# Substitutions in a minibinder against FMN reductase NtaB

The target is the FMN reductase (NADH) NtaB from Alphaproteobacteria.

Target sequence: MNAFDPTQDARAFRDALGAYATGVTVVTVPSADGPIGITANSFASVSLDPPLVLWSPAKSSKRFNYFTGAKHFAIHVLDAHQKQLCDGFTKNKSAFDGFDVSMNENNVPLIEGCLARFECSLHAEHDAGDHTIIIGQVTRAQSRDGLPLLFQSGKFVSLKG

Starting binder sequence: MTAKELPEAYQGEVSGLFMQGYDDDADVMKVIEDFQASLRQLLREVGGFSDSDREYIREALEFIYAAADVSDAEAERRIDDFLRSVR

This is the structural model for those sequences.
């Protein structure tokens, strides 16, 4: 294993980042074009008091402008059996058909049955190179028992039971 | 990699790109090009793809093209052309 300059080997840098296993999320917002969703694995906890979480969309994403500046949004932590949600939103920003979806008081699309869900108001946004870090204050949260959908090294993986 | 493993790897590649926000058509088309190049190399090594192999390849290409700004009809045409070329 040799050290490398990440600015000179983007593939190697992406591979190294992939060693860190993550959950999988879908982030949702309302829009003039209807409900919008995006898959993301950049979710992290930030603070308990106030209750803050973050995720970071790429500025180059076709969906970026739906999420930056959005006053309200929801982050859904996917269950091990919900890869279909991830696949759906990979293919289509409006892939809500076939899933149990409701709207909250701020018209944010809420996907039912996820392992955890965080309804957020926008707390802050920070420029971070080719991404924007979006910090949300969690105004309502829920979770249930279950196993998470995981992603590592380009693969969806499972916890051993 | 086998003819079952290679399609899965490239589907994961596109999923990872999208989760990090790299959903530009240039990024998705590069994944398709790299996948096709890898499949042609694999074909040289194994001498042919079974009907089952071709089904895995088709499913992966359909998934990746669905992420691109390409109509379903155009994607189907491109996939058919590619699979014909790797007989």

All structures and binding effects here are computed by a model, not measured.

## M19->H and Q20->H

What M19->H and Q20->H do to predicted binding is weaken it greatly. In the parent, the binder's first helix sets M19 against the target's V24, T39, A40, N41, F151 and F156, while Q20 makes a backbone hydrogen bond to the target's H131. The candidate cannot be placed reliably on the target. A polar ring may suit the largely nonpolar site around M19 poorly, but either histidine could be responsible, and neither is kept.

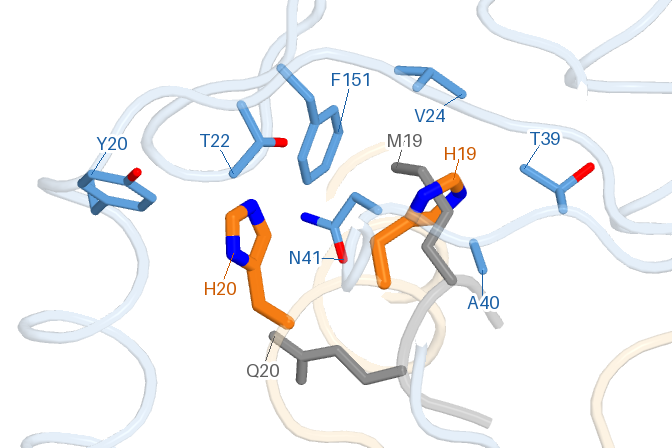
M19->H and Q20->H near the target's V24, T39, N41 and F151, with old side chains gray, new ones orange and target residues blue. In every panel, a dashed line is a polar contact in that particular model; the description keeps to bonds found in a majority of the models.

## F18->Y

The predicted affinity conferred by F18->Y trails that of the parent. Either ring, on the first helix, rests against the target's T90, and the added hydroxyl finds no partner. Binder M19 gains a backbone hydrogen bond with the target's N41, but binder D23 loses its hydrogen bond to S61 and its packing against K62. The hydroxyl may nudge the neighboring loop out of place, and F18 stays.

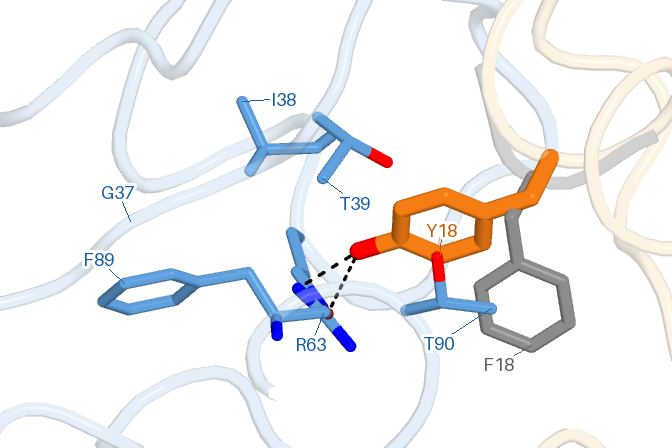
F18->Y beside the target's T39, R63, F89 and T90.

## M19->L

Here is the call for M19->L: predicted binding is up. Leucine keeps methionine's contacts with the target's T39, A40, N41 and F151, gives up V24 and F156, and adds a backbone-to-backbone hydrogen bond with N41. A shorter, less flexible hydrophobic side chain plausibly lets the helix sit more snugly, even though it reaches less of the site. This candidate becomes the parent.

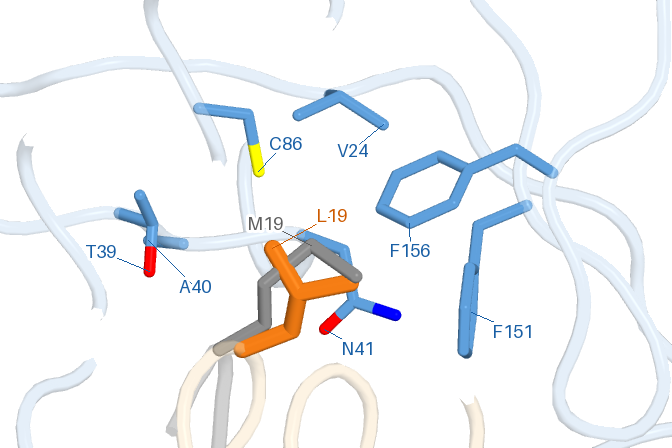
M19->L among the target's V24, T39, A40, N41, F151 and F156.

## P7->S and E62->R

Engineered into the parent, P7->S and E62->R are predicted to tighten binding. Neither position, in the binder's first and third helices respectively, holds a lasting target contact before or after. Elsewhere, binder D69 gains a salt bridge with the target's K62, and binder L17 slips off R14. The benefit seems indirect and cannot be assigned to either substitution. Both are carried forward.

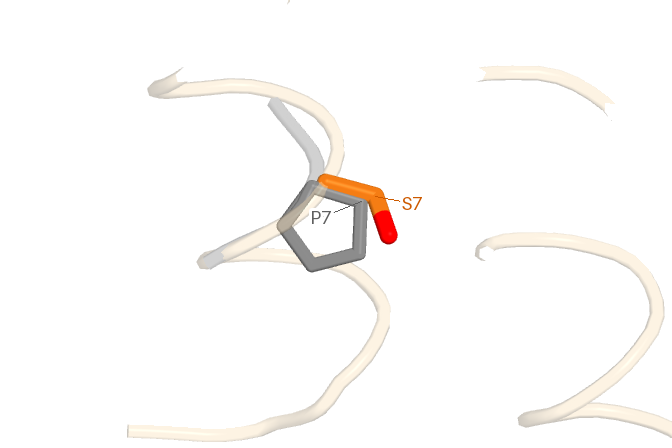
P7->S, with no target residue close enough to be drawn.

## G16->I and A66->Y

Following G16->I and A66->Y, the modelled complex is far less stable. In the parent, G16 in the first helix just grazes the target's F151, and A66 in the third lies against K91. No dependable binding arrangement emerges for the candidate. Both substitutions put bulk where a tiny residue faces the target, so crowding at either site is a reasonable guess. The parent is retained.

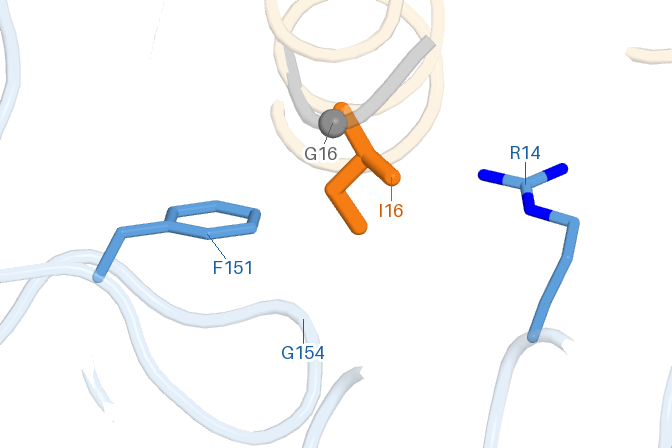
G16->I near the target's R14, F151 and G154.

## S15->M and D24->Y

What S15->M and D24->Y do to computed binding is weaken it sharply. On the first helix, methionine extends serine's contact with the target's F156 to C86, T90 and F151. In the loop, tyrosine leans on the target's S60, where aspartate only brushed S60 and K62.

Binder L17 and F18 also gain packing, but D23 loses both its packing against the target's K62 and its hydrogen bond to that residue's backbone. The extra surface may come at the cost of a well-seated loop. Both substitutions are dropped.

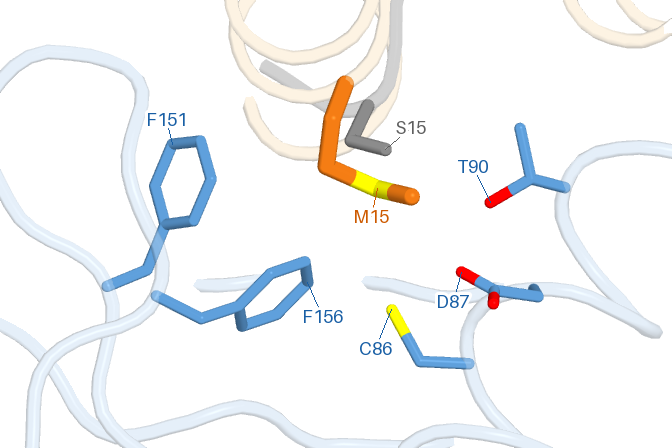
S15->M beside the target's C86, T90, F151 and F156.

## D27->T

The predicted affinity conferred by D27->T exceeds that of the parent. Position 27, in the binder's second helix, has no persistent target contact as either residue, and binder D23 even loses its packing against the target's K62. The contacts do not explain the gain, though removing a charge from this acidic stretch might ease repulsion within the binder. T27 joins the parent.

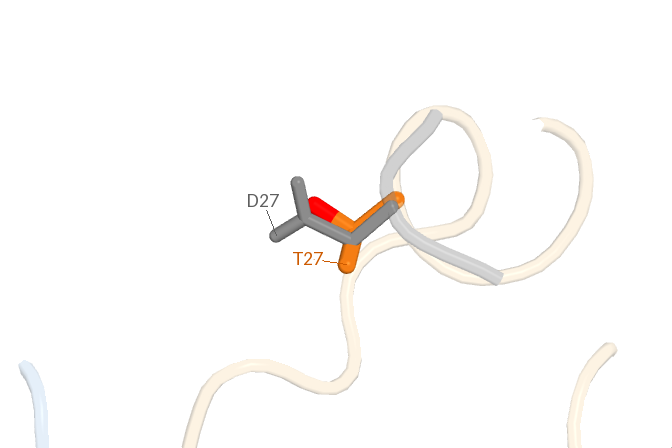
D27->T, with no target residue near enough to appear.

## F63->D and A67->H

Here is the call for F63->D and A67->H: predicted binding is down. On the third helix, F63 covers the target's D87, T90 and K91, and aspartate trades that packing for a salt bridge with K91. Histidine presses against T90, which alanine scarcely reaches. Binder L19 also picks up the target's F156, and D23 pairs with R63. These gains may not repay the lost aromatic surface, although the two substitutions are confounded here. Neither is adopted.

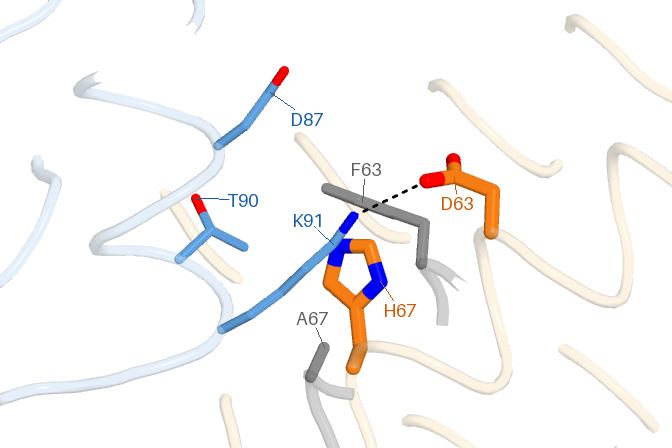
F63->D and A67->H facing the target's D87, T90 and K91.

## A66->S

Engineered into the parent, A66->S loosens predicted binding. Both residues lie against the target's K91, so the contacts offer no explanation. Serine favors helices less than alanine does, and its hydroxyl gains no hydrogen bond to the target, either of which could matter. A66 remains.

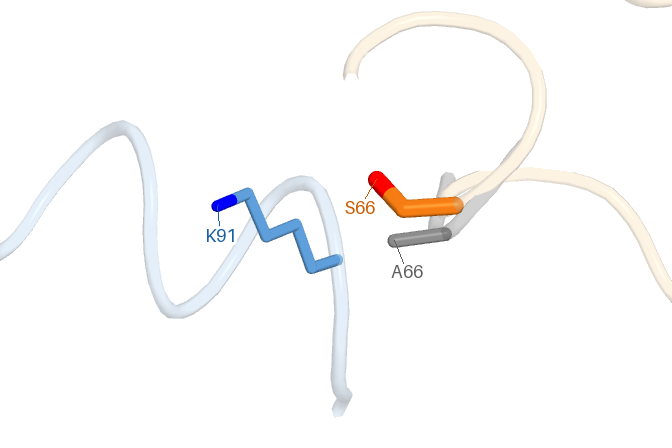
A66->S next to the target's K91.

## G21->Y and Y22->R

Following G21->Y and Y22->R, the complex is predicted to be much less stable. In the parent's loop, G21 skims the target's A58, S60 and S61, while Y22 nestles against A58, D130 and H131 and hydrogen-bonds to D130. The new tyrosine at 21 meets the target's R14. Arginine at 22 shifts to I38 and S61, with a backbone hydrogen bond to S60, and lies near the like-charged R63.

Binder L19 gains packing, but Q20 loses a hydrogen bond to the target's N41, and D23 loses its bond to the K62 backbone. Charge repulsion and a rearranged loop may both contribute. The parent stands.

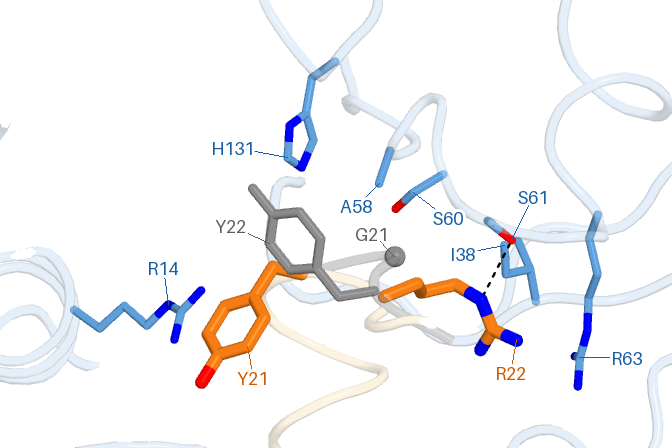
G21->Y and Y22->R among the target's R14, I38, S60, R63 and H131.

## F18->P

What F18->P does to predicted binding is weaken it severely. The ring that meets the target's T90 is gone, and the candidate has no trustworthy placement. Proline also lacks a backbone amide hydrogen, so it probably distorts the helix immediately before L19. It is not kept.

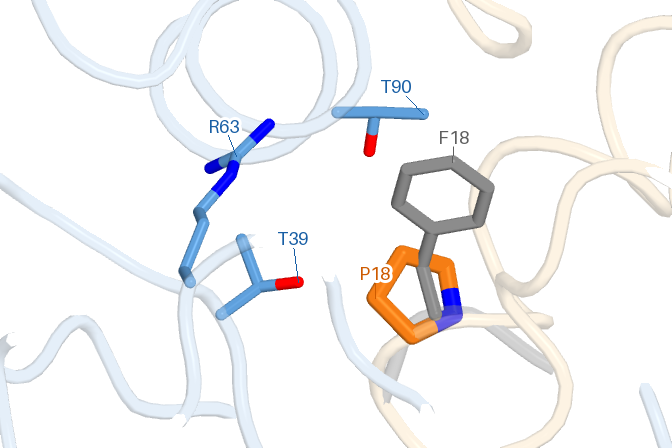
F18->P near the target's T39, R63 and T90.

## D69->E

The computed affinity conferred by D69->E roughly equals that of the parent. Either acid at this loop position forms a salt bridge with the target's K62. A flexible lysine can presumably accommodate the extra methylene, which suggests that reach matters little here. The parent keeps D69.

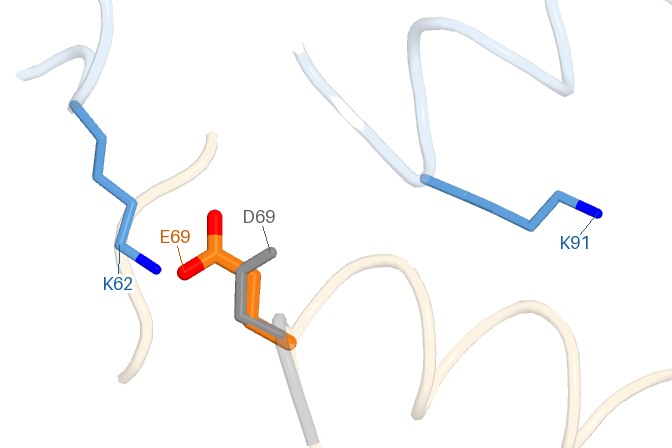
D69->E beside the target's K62 and K91.

## A67->H

Here is the call for A67->H alone: predicted binding is down. Histidine again settles against the target's T90, where alanine only grazes T90 and K91. Binder L19 and D23 gain packing, but F63, a helical turn away, loses its hold on the target's D87, T90 and K91. The larger residue appears to displace its neighbor. It could therefore account for the earlier loss alongside F63->D, leaving that aspartate's own effect unresolved. A67 stays.

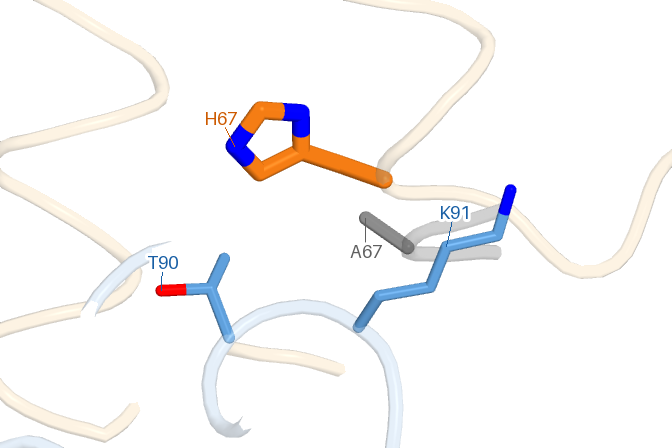
A67->H facing the target's T90 and K91.

## S15->G and L19->V

Engineered into the parent, S15->G and L19->V greatly loosen predicted binding. Glycine keeps only a glancing touch on the target's T90 and F156, where serine sits against F156. Valine retains A40, N41, F151 and the backbone bond with N41, but exchanges T39 for F156.

Despite scattered new packing, binder E13 loses its salt bridge with the target's R14, and Q20 loses its hydrogen bonds to N41 and H131. Both new residues favor helices less than those they replace, so the first helix may be unsettled. Neither is carried forward.

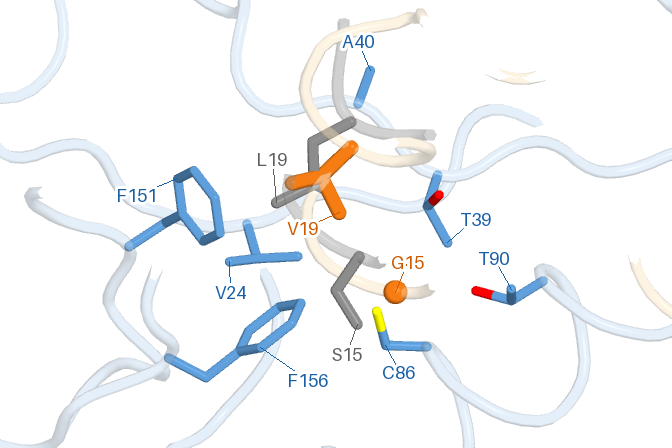
S15->G and L19->V among the target's T39, A40, T90, F151 and F156.

## F18->W

Following F18->W, the modelled complex is less stable. Tryptophan still meets the target's T90, binder L19 gains F156, and A67 gains a backbone hydrogen bond to K62. However, binder F63 comes away from D87, T90 and K91. Since F18 and F63 share the target's T90, a larger ring may crowd out the third helix. Phenylalanine is retained.

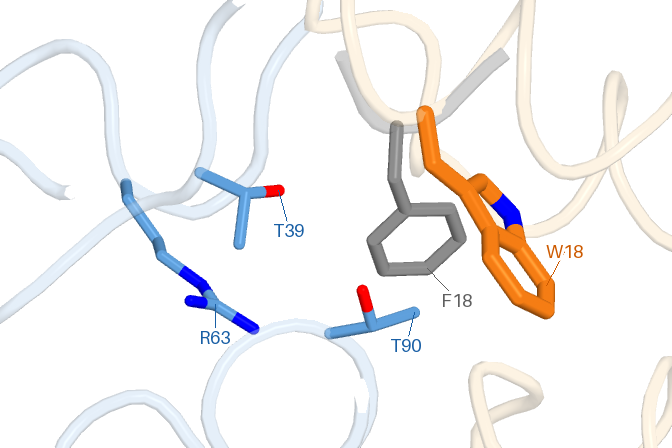
F18->W beside the target's T39, R63 and T90.

## D23->Q and A67->S

What D23->Q and A67->S do to predicted binding is weaken it considerably. In the loop, D23 rests against the target's S61 and hydrogen-bonds to it and to the K62 backbone. Glutamine gives up S61, bonding backbone to backbone with K62 and reaching the T90 backbone. Serine at 67 turns alanine's faint contact into another hydrogen bond to the T90 backbone.

Binder D24 engages the target's S60 and L19 gains F156, but the Q20 bond to N41, the F63 contact with D87 and the D69 salt bridge with K62 all disappear. The new bonds seem to shift the binder at the expense of existing ones. Both substitutions are set aside.

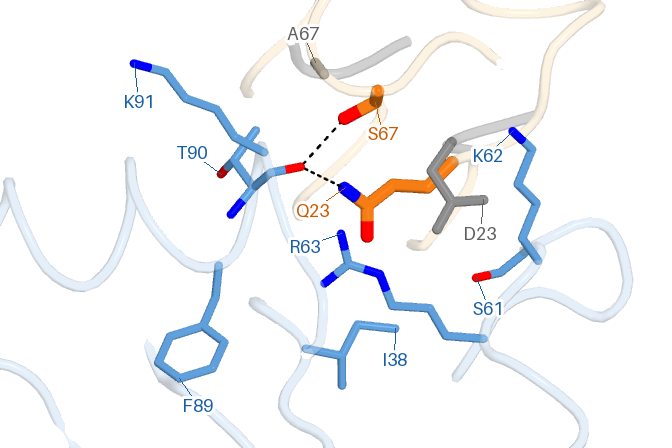
D23->Q and A67->S near the target's S61, K62, T90 and K91.

## F18->G and Y22->F

The predicted affinity conferred by F18->G and Y22->F trails that of the parent by a wide margin. Glycine abandons the target's T90 and only brushes T39. Phenylalanine at 22 keeps H131 but loses A58 and D130, having no hydroxyl for the hydrogen bond. Binder D23 gains a salt bridge with the target's R63, while Q20 loses its bond to N41. Two likely anchors are weakened at once, so their shares cannot be separated. The parent is unchanged.

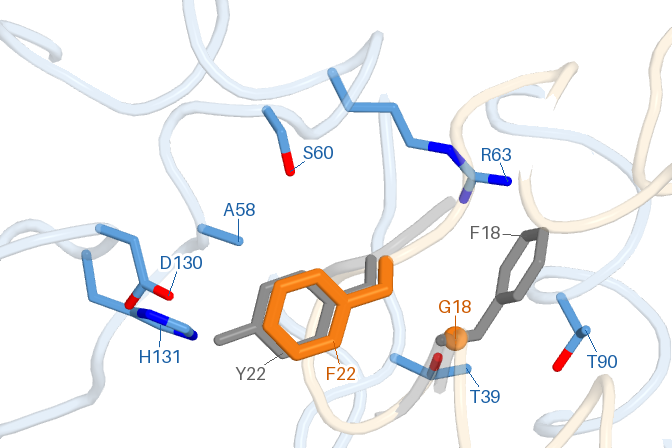
F18->G and Y22->F among the target's T39, A58, T90, D130 and H131.

## E13->G

Here is the call for E13->G: predicted binding is far down. Glutamate on the first helix forms a salt bridge with the target's R14, whereas glycine makes no lasting contact. Binder Y22 also comes off the target's A58. Losing the charge pair and making the helix more flexible could both contribute. E13 is kept.

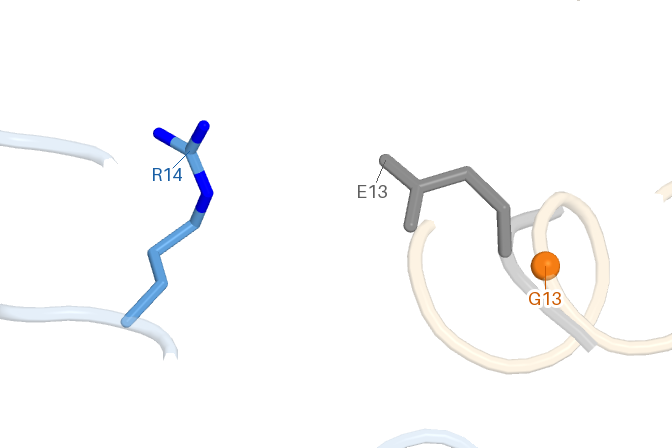
E13->G beside the target's R14.

## The resulting design

The best design combines P7->S, M19->L, D27->T and E62->R. Its interface is modelled with confidence, and its predicted binding is far stronger than that of the starting binder.

Final binder sequence: MTAKELSEAYQGEVSGLFLQGYDDDATVMKVIEDFQASLRQLLREVGGFSDSDREYIREALRFIYAAADVSDAEAERRIDDFLRSVR

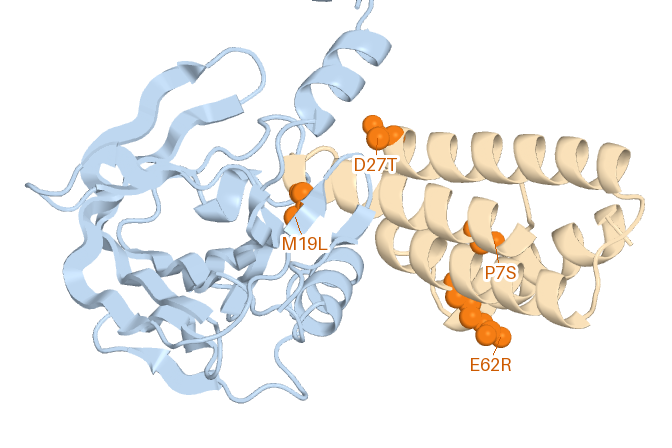
The whole final complex, with the target pale blue, the binder pale orange and side chains that differ from the start as orange spheres.

## What the predictions favor against NtaB

The predictions favor a first helix with leucine at 19 against the target's T39, A40, N41 and F151, and phenylalanine at 18 against T90, where tyrosine, tryptophan and proline each fare worse. Glutamate at 13 supplies a partner for the target's R14, and glutamine at 20 hydrogen-bonds to N41 and H131.

In the following loop, the favored design has tyrosine at 22 for the target's D130 and H131, and aspartate at 23 for S61 and the K62 backbone, though the evidence for both comes from paired substitutions. The target's K62 also pairs with binder D25 and with an acid at 69, where aspartate and glutamate serve about equally.

On the third helix, the predictions favor F63 lying across the target's D87, T90 and K91, with alanines at 66 and 67. Away from the interface, they favor T27 and the combination of S7 and R62, for reasons the contacts leave unclear.

They disfavor added bulk around the target's T90 and helix-weakening residues at the binder's contact positions. They also caution against judging a substitution by the contacts it adds, since these often come with the loss of established ones elsewhere.